Engineer: The target is an AMP-dependent synthetase and ligase from Enterobacteriaceae, possibly just one domain, and the binder is a nanobody.

Target sequence: MESLPGRKKDIIVRGGENISSREVEDILLQHPKIHDACVVAMPDERLGERSCAYVVLKAPHHSLSLEEVVAFFSRKRVAKYKYPEHIVVIEKLPRTASGKIQKFLLRKDIMRRLTQDVCE

Starting nanobody: DVQLVESGGGLVQPGGSLRLSCAASGFTITDYDMGWFRQAPGKEREFIGAINGELGIIYYAVSEKGRFTISRDNSKNTLYLQMNSLRPEDTAVYYCAAVGLGKLTTRAEKWDYWGQGTLVTVSS

This is the structural model for those sequences.
Amino acid sequence: MESLPGRKKDIIVRGGENISSREVEDILLQHPKIHDACVVAMPDERLGERSCAYVVLKAPHHSLSLEEVVAFFSRKRVAKYKYPEHIVVIEKLPRTASGKIQKFLLRKDIMRRLTQDVCE
Amino acid sequence: DVQLVESGGGLVQPGGSLRLSCAASGFTITDYDMGWFRQAPGKEREFIGAINGELGIIYYAVSEKGRFTISRDNSKNTLYLQMNSLRPEDTAVYYCAAVGLGKLTTRAEKWDYWGQGTLVTVSS
């Protein structure tokens, strides 16, 4: 089996538990409001990392709360440590011409959020 | 000539909803970071949320807990604030603002362009 580029970046280590960002993304994409999703690690002082989900909604004036996402994951019987802990709405995910998501742009946004007074 | 014009304010009962619009002229809204602030009587302007012009990433104030939704229609050059489950403490003048790409912040004094504001009154 061929190793995919960025495979190590697809693992979020939360309090010693490994979370596959790809697994979480696949579950998010089953949600009726979600058109596209990308899960990235968010630094956390206590746990090391937490998962942060960037989502594109099917309708741009709709909303999606963290509580809605948690309920969806609970209904699918997903282990609680895998639940997204932050939901960020984005108009579209940044992609290369080949269609690969440019996760470094989302990581830059995470660092902005951690260093500024926008959204905890 | 850069101009921001808010509309959609008015009197609404507690639990109600309003959608505010901010029509921009003199610039393209995707070339700026755009945001919503509000100011209750006797208080400082309070950050509600913003949208990054380049990537369309949406930010909300920590105190905001999902009752408000920011969106935009780039073809109409218009920013929106959908407000749901309104409470009397949401009574304020609501302002649209713009700042250069990458410069959005919760600090109102850092924003370059402002609309005139639209009054929202939540009262039974």

Where do they meet?

Analyst: Numbering each chain sequentially, the site spans a target strand and loop around I90 and E91, helical residues L105, D109, R112 and R113, and the tail around V118. CDR2 supplies most contacts, with help from CDR3 and the framework. Every structure and change in binding here is a prediction, not a measurement.

Engineer: In CDR2, L55 rests against target L105. What does L55Y do?

Analyst: It is predicted to stabilize the complex and becomes the parent, the design on which subsequent variants build. Y55 packs against target K92 and P94 and forms backbone hydrogen bonds with E91 and K92, although binder G56 and I58 lose theirs to E91 and V89. The ring probably seats better along this loop.

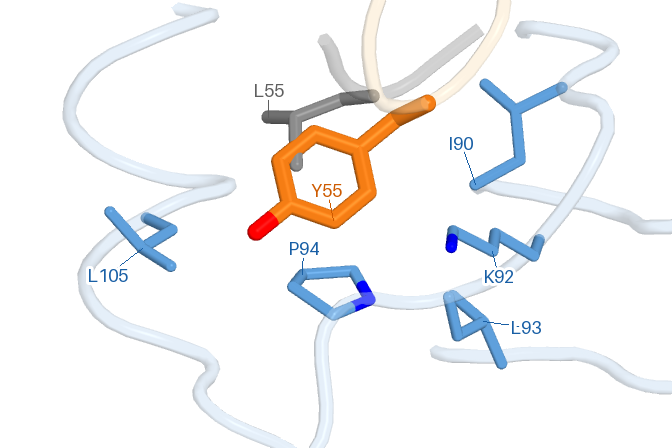
L55Y near target K92, P94 and L105, with the old side chain gray, the new orange and target residues blue. In every panel, a dashed line is a polar contact in that particular model; the text follows the consensus of the predictions, so the two can differ.

Engineer: And Y55F+G56L+G102W? Y55 holds that loop, G56 grazes target V89 to E91, and CDR3's G102 backbone bonds to target R112.

Analyst: The predicted effect is strongly negative, with no reliable binding arrangement. Bulk replacing either glycine could crowd the interface, but the lost hydroxyl may matter too.

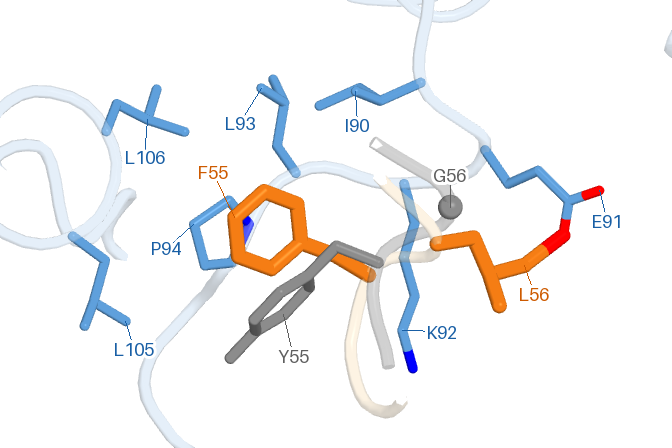
Y55F+G56L beside target I90 to P94.

Engineer: Y55I+I58V+T105S changes Y55 along with I58, whose backbone bonds to target R113, and CDR3's T105, which brushes target Q116.

Analyst: This variant is far less likely to bind, by the model, and its placement is uncertain. Isoleucine may replace the ring poorly, though no substitution is isolated.

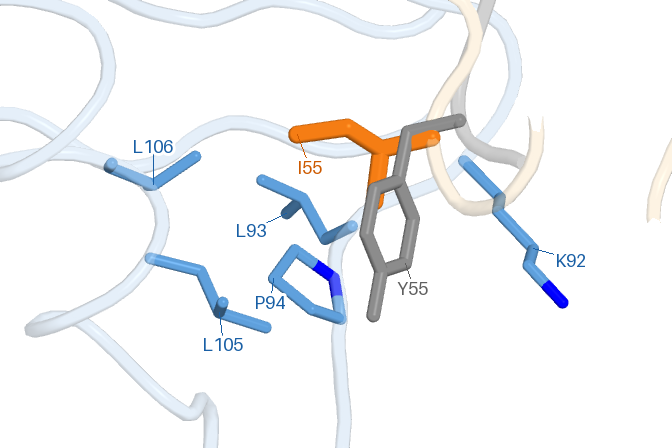
Y55I near target K92, P94 and L105.

Engineer: What about I57L+Y59F+T106I? I57 contacts target I90 and D109. Y59 hydrogen-bonds to target D109 and touches R112, R113 and V118, while T106's backbone bonds to target Q116.

Analyst: It is predicted to destabilize the complex. The nanobody shifts, L57 adding target Y54 and I106 meeting target V118, while binder Y60 loses the tail. F59 lacks the hydroxyl for bonding to D109, a plausible cost.

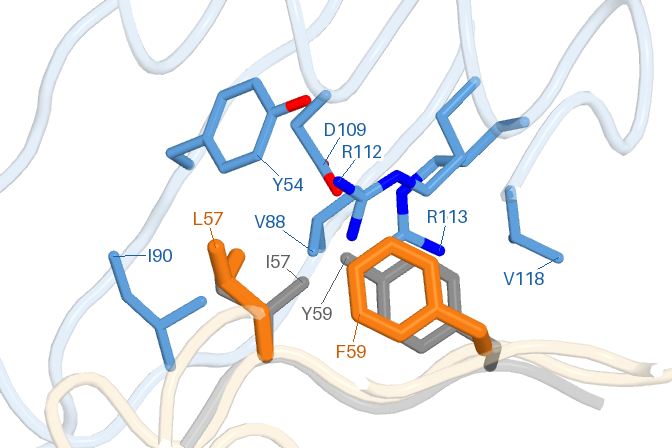
I57L+Y59F among target Y54, I90, D109 and R113.

Engineer: Y55F+Y59R+K103E replaces the tyrosines facing the target's loop and helix, plus CDR3's K103, which skims target R112.

Analyst: The predicted effect is sharply negative, and no dependable structure emerges. Arginine at 59 might be repelled by target R112 and R113, but the other substitutions could contribute.

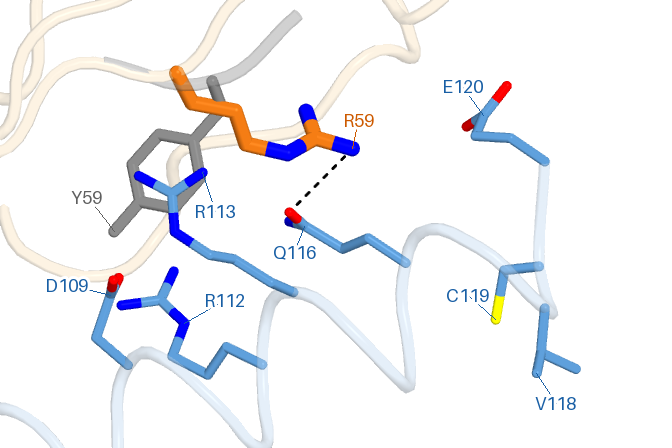
Y59R near target D109, R112 and R113.

Engineer: How does E54D+I58L+T106K fare? Binder E54 grazes target K92, while the I58 and T106 backbones bond to target R113 and Q116.

Analyst: It is more likely to bind, by the model, and becomes the parent. L58 packs against target V89 and pairs with its backbone, G56 regains its bond to target E91, and Y55 adds target I90 and L105. K106 meets target D117, D54 stays peripheral, and binder Y60 releases the tail. Closer pairing with the target strand may explain the gain, though credit cannot be divided.

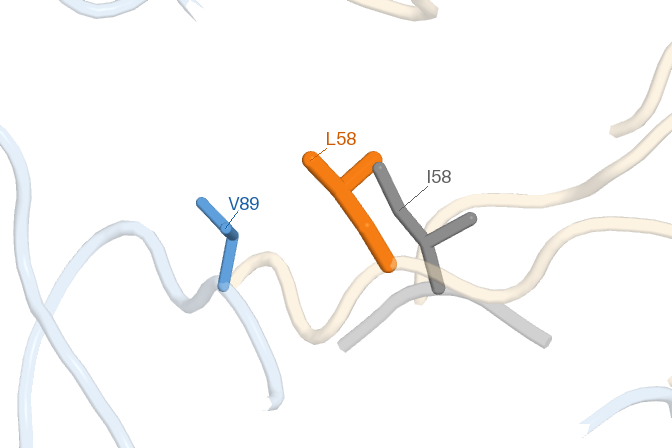
I58L beside target V89.

Engineer: Consider D54W+G56H. Binder D54 hardly reaches target K92, and G56 pairs with target E91's backbone.

Analyst: It is predicted to destabilize the complex greatly, leaving no trustworthy docking. These large side chains may not fit where the backbones approach.

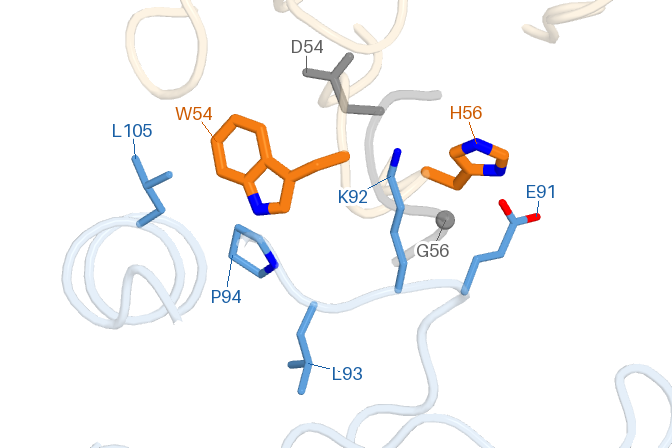
D54W+G56H near target E91, K92 and P94.

Engineer: And N52S+L104V? CDR2's N52 has no consistent target contact. CDR3's L104 packs against target R112 and V118, its backbone bonding to R112.

Analyst: The predicted effect is positive, making this the parent. S52 still lacks a steady partner, V104 only brushes R112 and V118, and binder I51 regains target E91. The contacts do not readily explain the improvement.

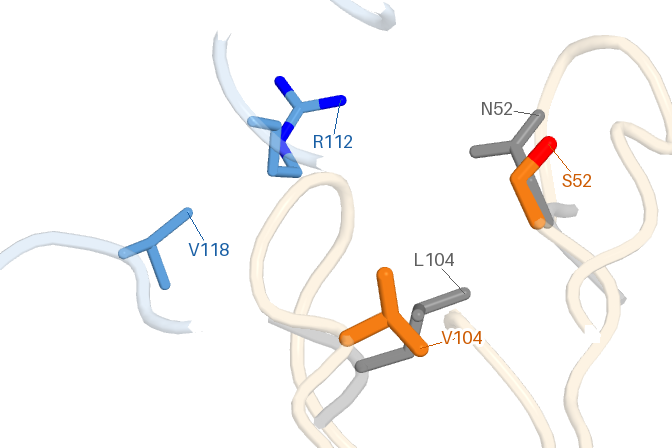
N52S+L104V with target R112 and V118.

Engineer: G56S+I57L+L58W alters the stretch lying against target V89, I90, E91 and D109. What follows?

Analyst: Binding is much less likely, by the model, which cannot place the nanobody reliably. Serine or the bulky tryptophan might disrupt backbone pairing.

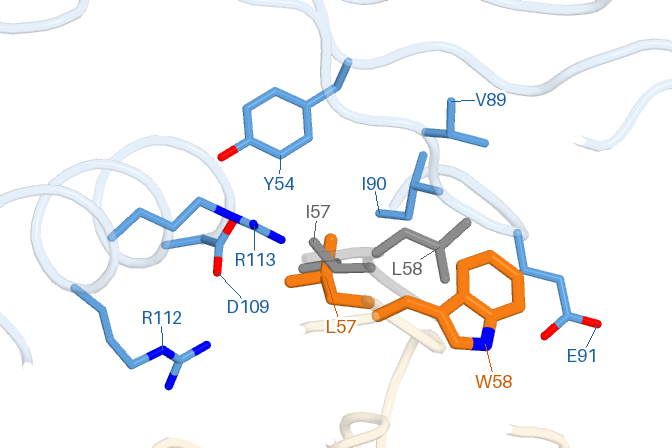
I57L+L58W near target V89, I90 and D109.

Engineer: In Y59F+V104I, the old tyrosine bonds to target D109 and leans on R113, while the valine skims target R112 and V118.

Analyst: The predicted effect is negative. F59 leaves D109 and contacts target R112, R113, V118 and C119, while I104 packs against V118. Extra packing apparently fails to repay the lost hydrogen bond.

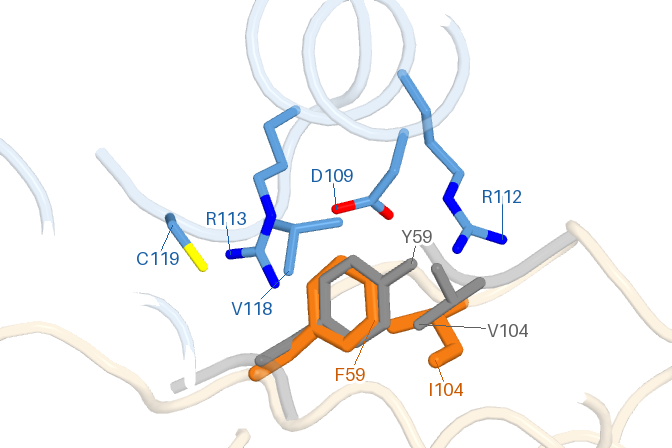
Y59F+V104I near target D109, R113 and V118.

Engineer: What about I57F alone, where isoleucine sits against target I90 and D109?

Analyst: It is predicted to destabilize the complex. F57 keeps both and adds target Y54 and L106, and the framework reaches target P60 and H61, but binder I51 loses target E91. The larger side chain may nudge CDR2 out of position.

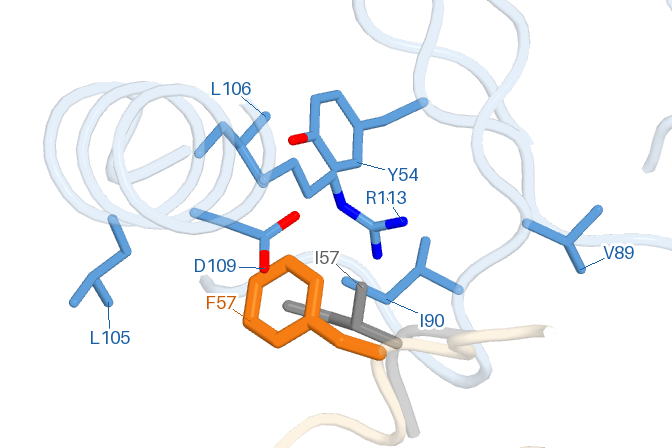
I57F among target Y54, I90, L106 and D109.

Engineer: Take Y55I+L58I. Y55 covers target I90, K92, P94 and L105, while L58 engages target V89 and R113.

Analyst: This variant is far less likely to bind, by the model. I55 retains only I90 and P94, losing its backbone bonds, and I58 keeps V89 but loses R113. Since an earlier parent carries I58, the missing ring seems the likelier cause.

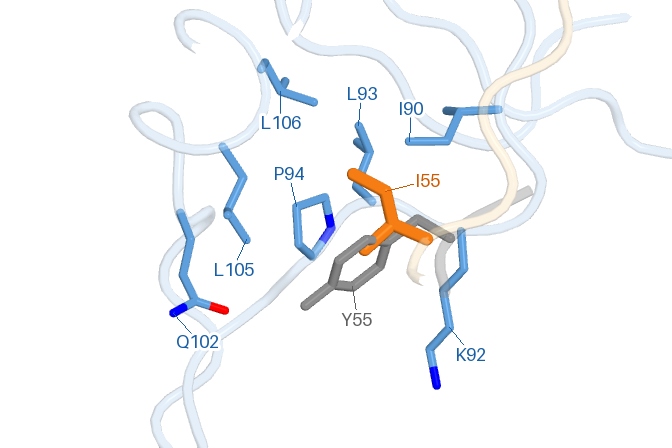
Y55I beside target I90, K92, P94 and L105.

Engineer: Y55D+G102T+R107G changes that same tyrosine, G102 with its backbone bond to target R112, and CDR3's R107, which salt-bridges target D117.

Analyst: It is predicted to destabilize the complex severely, with no credible arrangement to inspect. Removing both the ring and the bridging charge could be responsible.

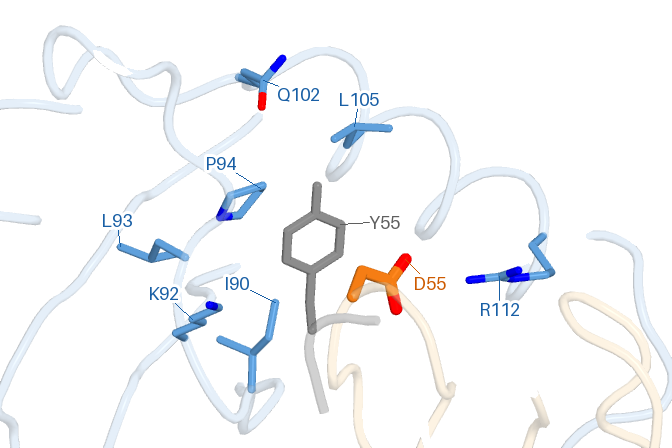
Y55D near target I90, K92 and P94.

Engineer: And Y59N+R107Y, at the partners of target D109 and D117?

Analyst: Binding is less likely, by the model. N59 hydrogen-bonds to target R113 instead, and Y107 finds no lasting contact. Losing these links to both acidic residues probably hurts.

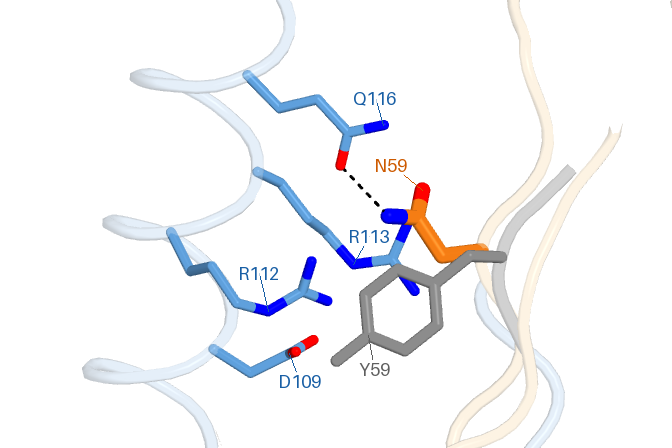
Y59N near target D109 and R113.

Engineer: How about Y55L+K106N+K110R? Y55 lies along the target loop, K106 now just grazes target Q116, and CDR3's K110 has no steady partner.

Analyst: The predicted effect is negative. L55 keeps only target I90 and P94, while N106 gains a backbone bond to target D117. The loss at the loop seems to outweigh gains at the tail.

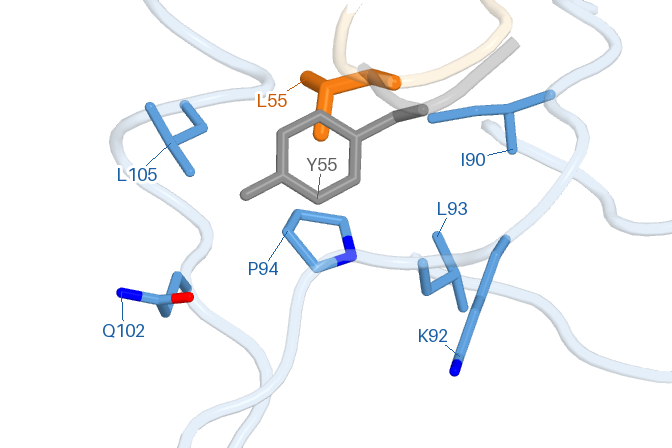
Y55L beside target I90, K92 and P94.

Engineer: Y55I+G56P replaces two residues bonded to target E91's backbone. What happens?

Analyst: It is predicted to destabilize the complex greatly, and the binding geometry is unresolved. Proline lacks an amide hydrogen and restricts the backbone, which may compound the loss of tyrosine.

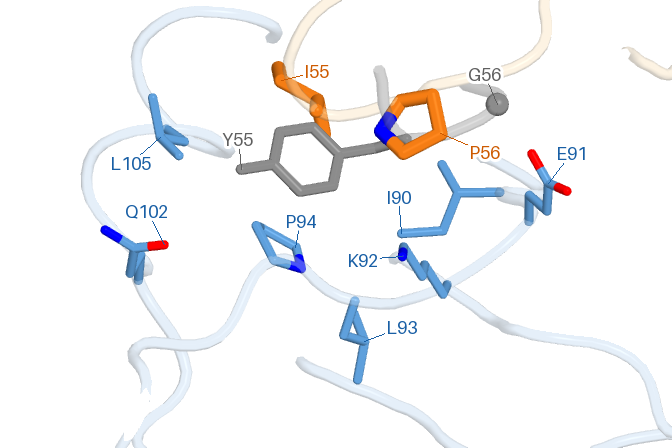
Y55I+G56P near target E91, K92 and P94.

Engineer: Which design ranks highest overall?

Analyst: The one carrying N52S+E54D+L55Y+I58L+L104V+T106K. By the model, it is far more likely to bind than the start, and its interface is confidently predicted.

Its sequence: DVQLVESGGGLVQPGGSLRLSCAASGFTITDYDMGWFRQAPGKEREFIGAISGDYGILYYAVSEKGRFTISRDNSKNTLYLQMNSLRPEDTAVYYCAAVGLGKVTKRAEKWDYWGQGTLVTVSS

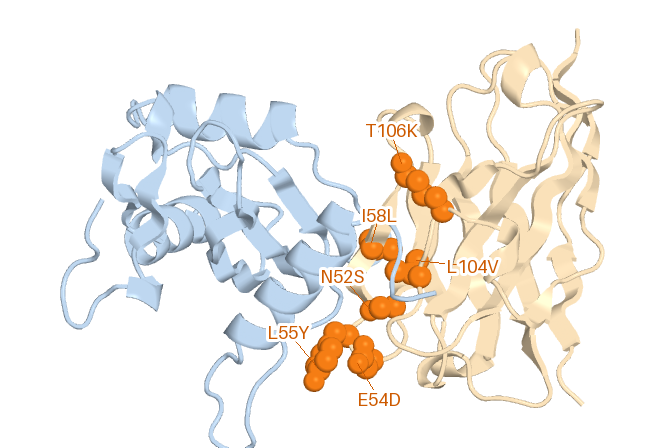
The final complex, target pale blue and binder pale orange, with side chains differing from the start as orange spheres.

Engineer: So what does this target want from a binder?

Analyst: The predictions favor a CDR2 that pairs its backbone with target V89, E91 and K92. On the binder, that means tyrosine at 55, the clearest single gain, followed by glycine at 56, isoleucine at 57 and leucine at 58. Y59 supplies a hydroxyl for target D109. Around this core, binder R72 and R107 form salt bridges with target E91 and D117, and binder G102 offers its backbone to target R112.

They disfavor aliphatic residues at 55, phenylalanine at 57, and variants replacing G56, Y59, G102 or R107, although most of that evidence comes from combined substitutions. Extra packing is best avoided when it costs the backbone pairing or the hydrogen bond to target D109.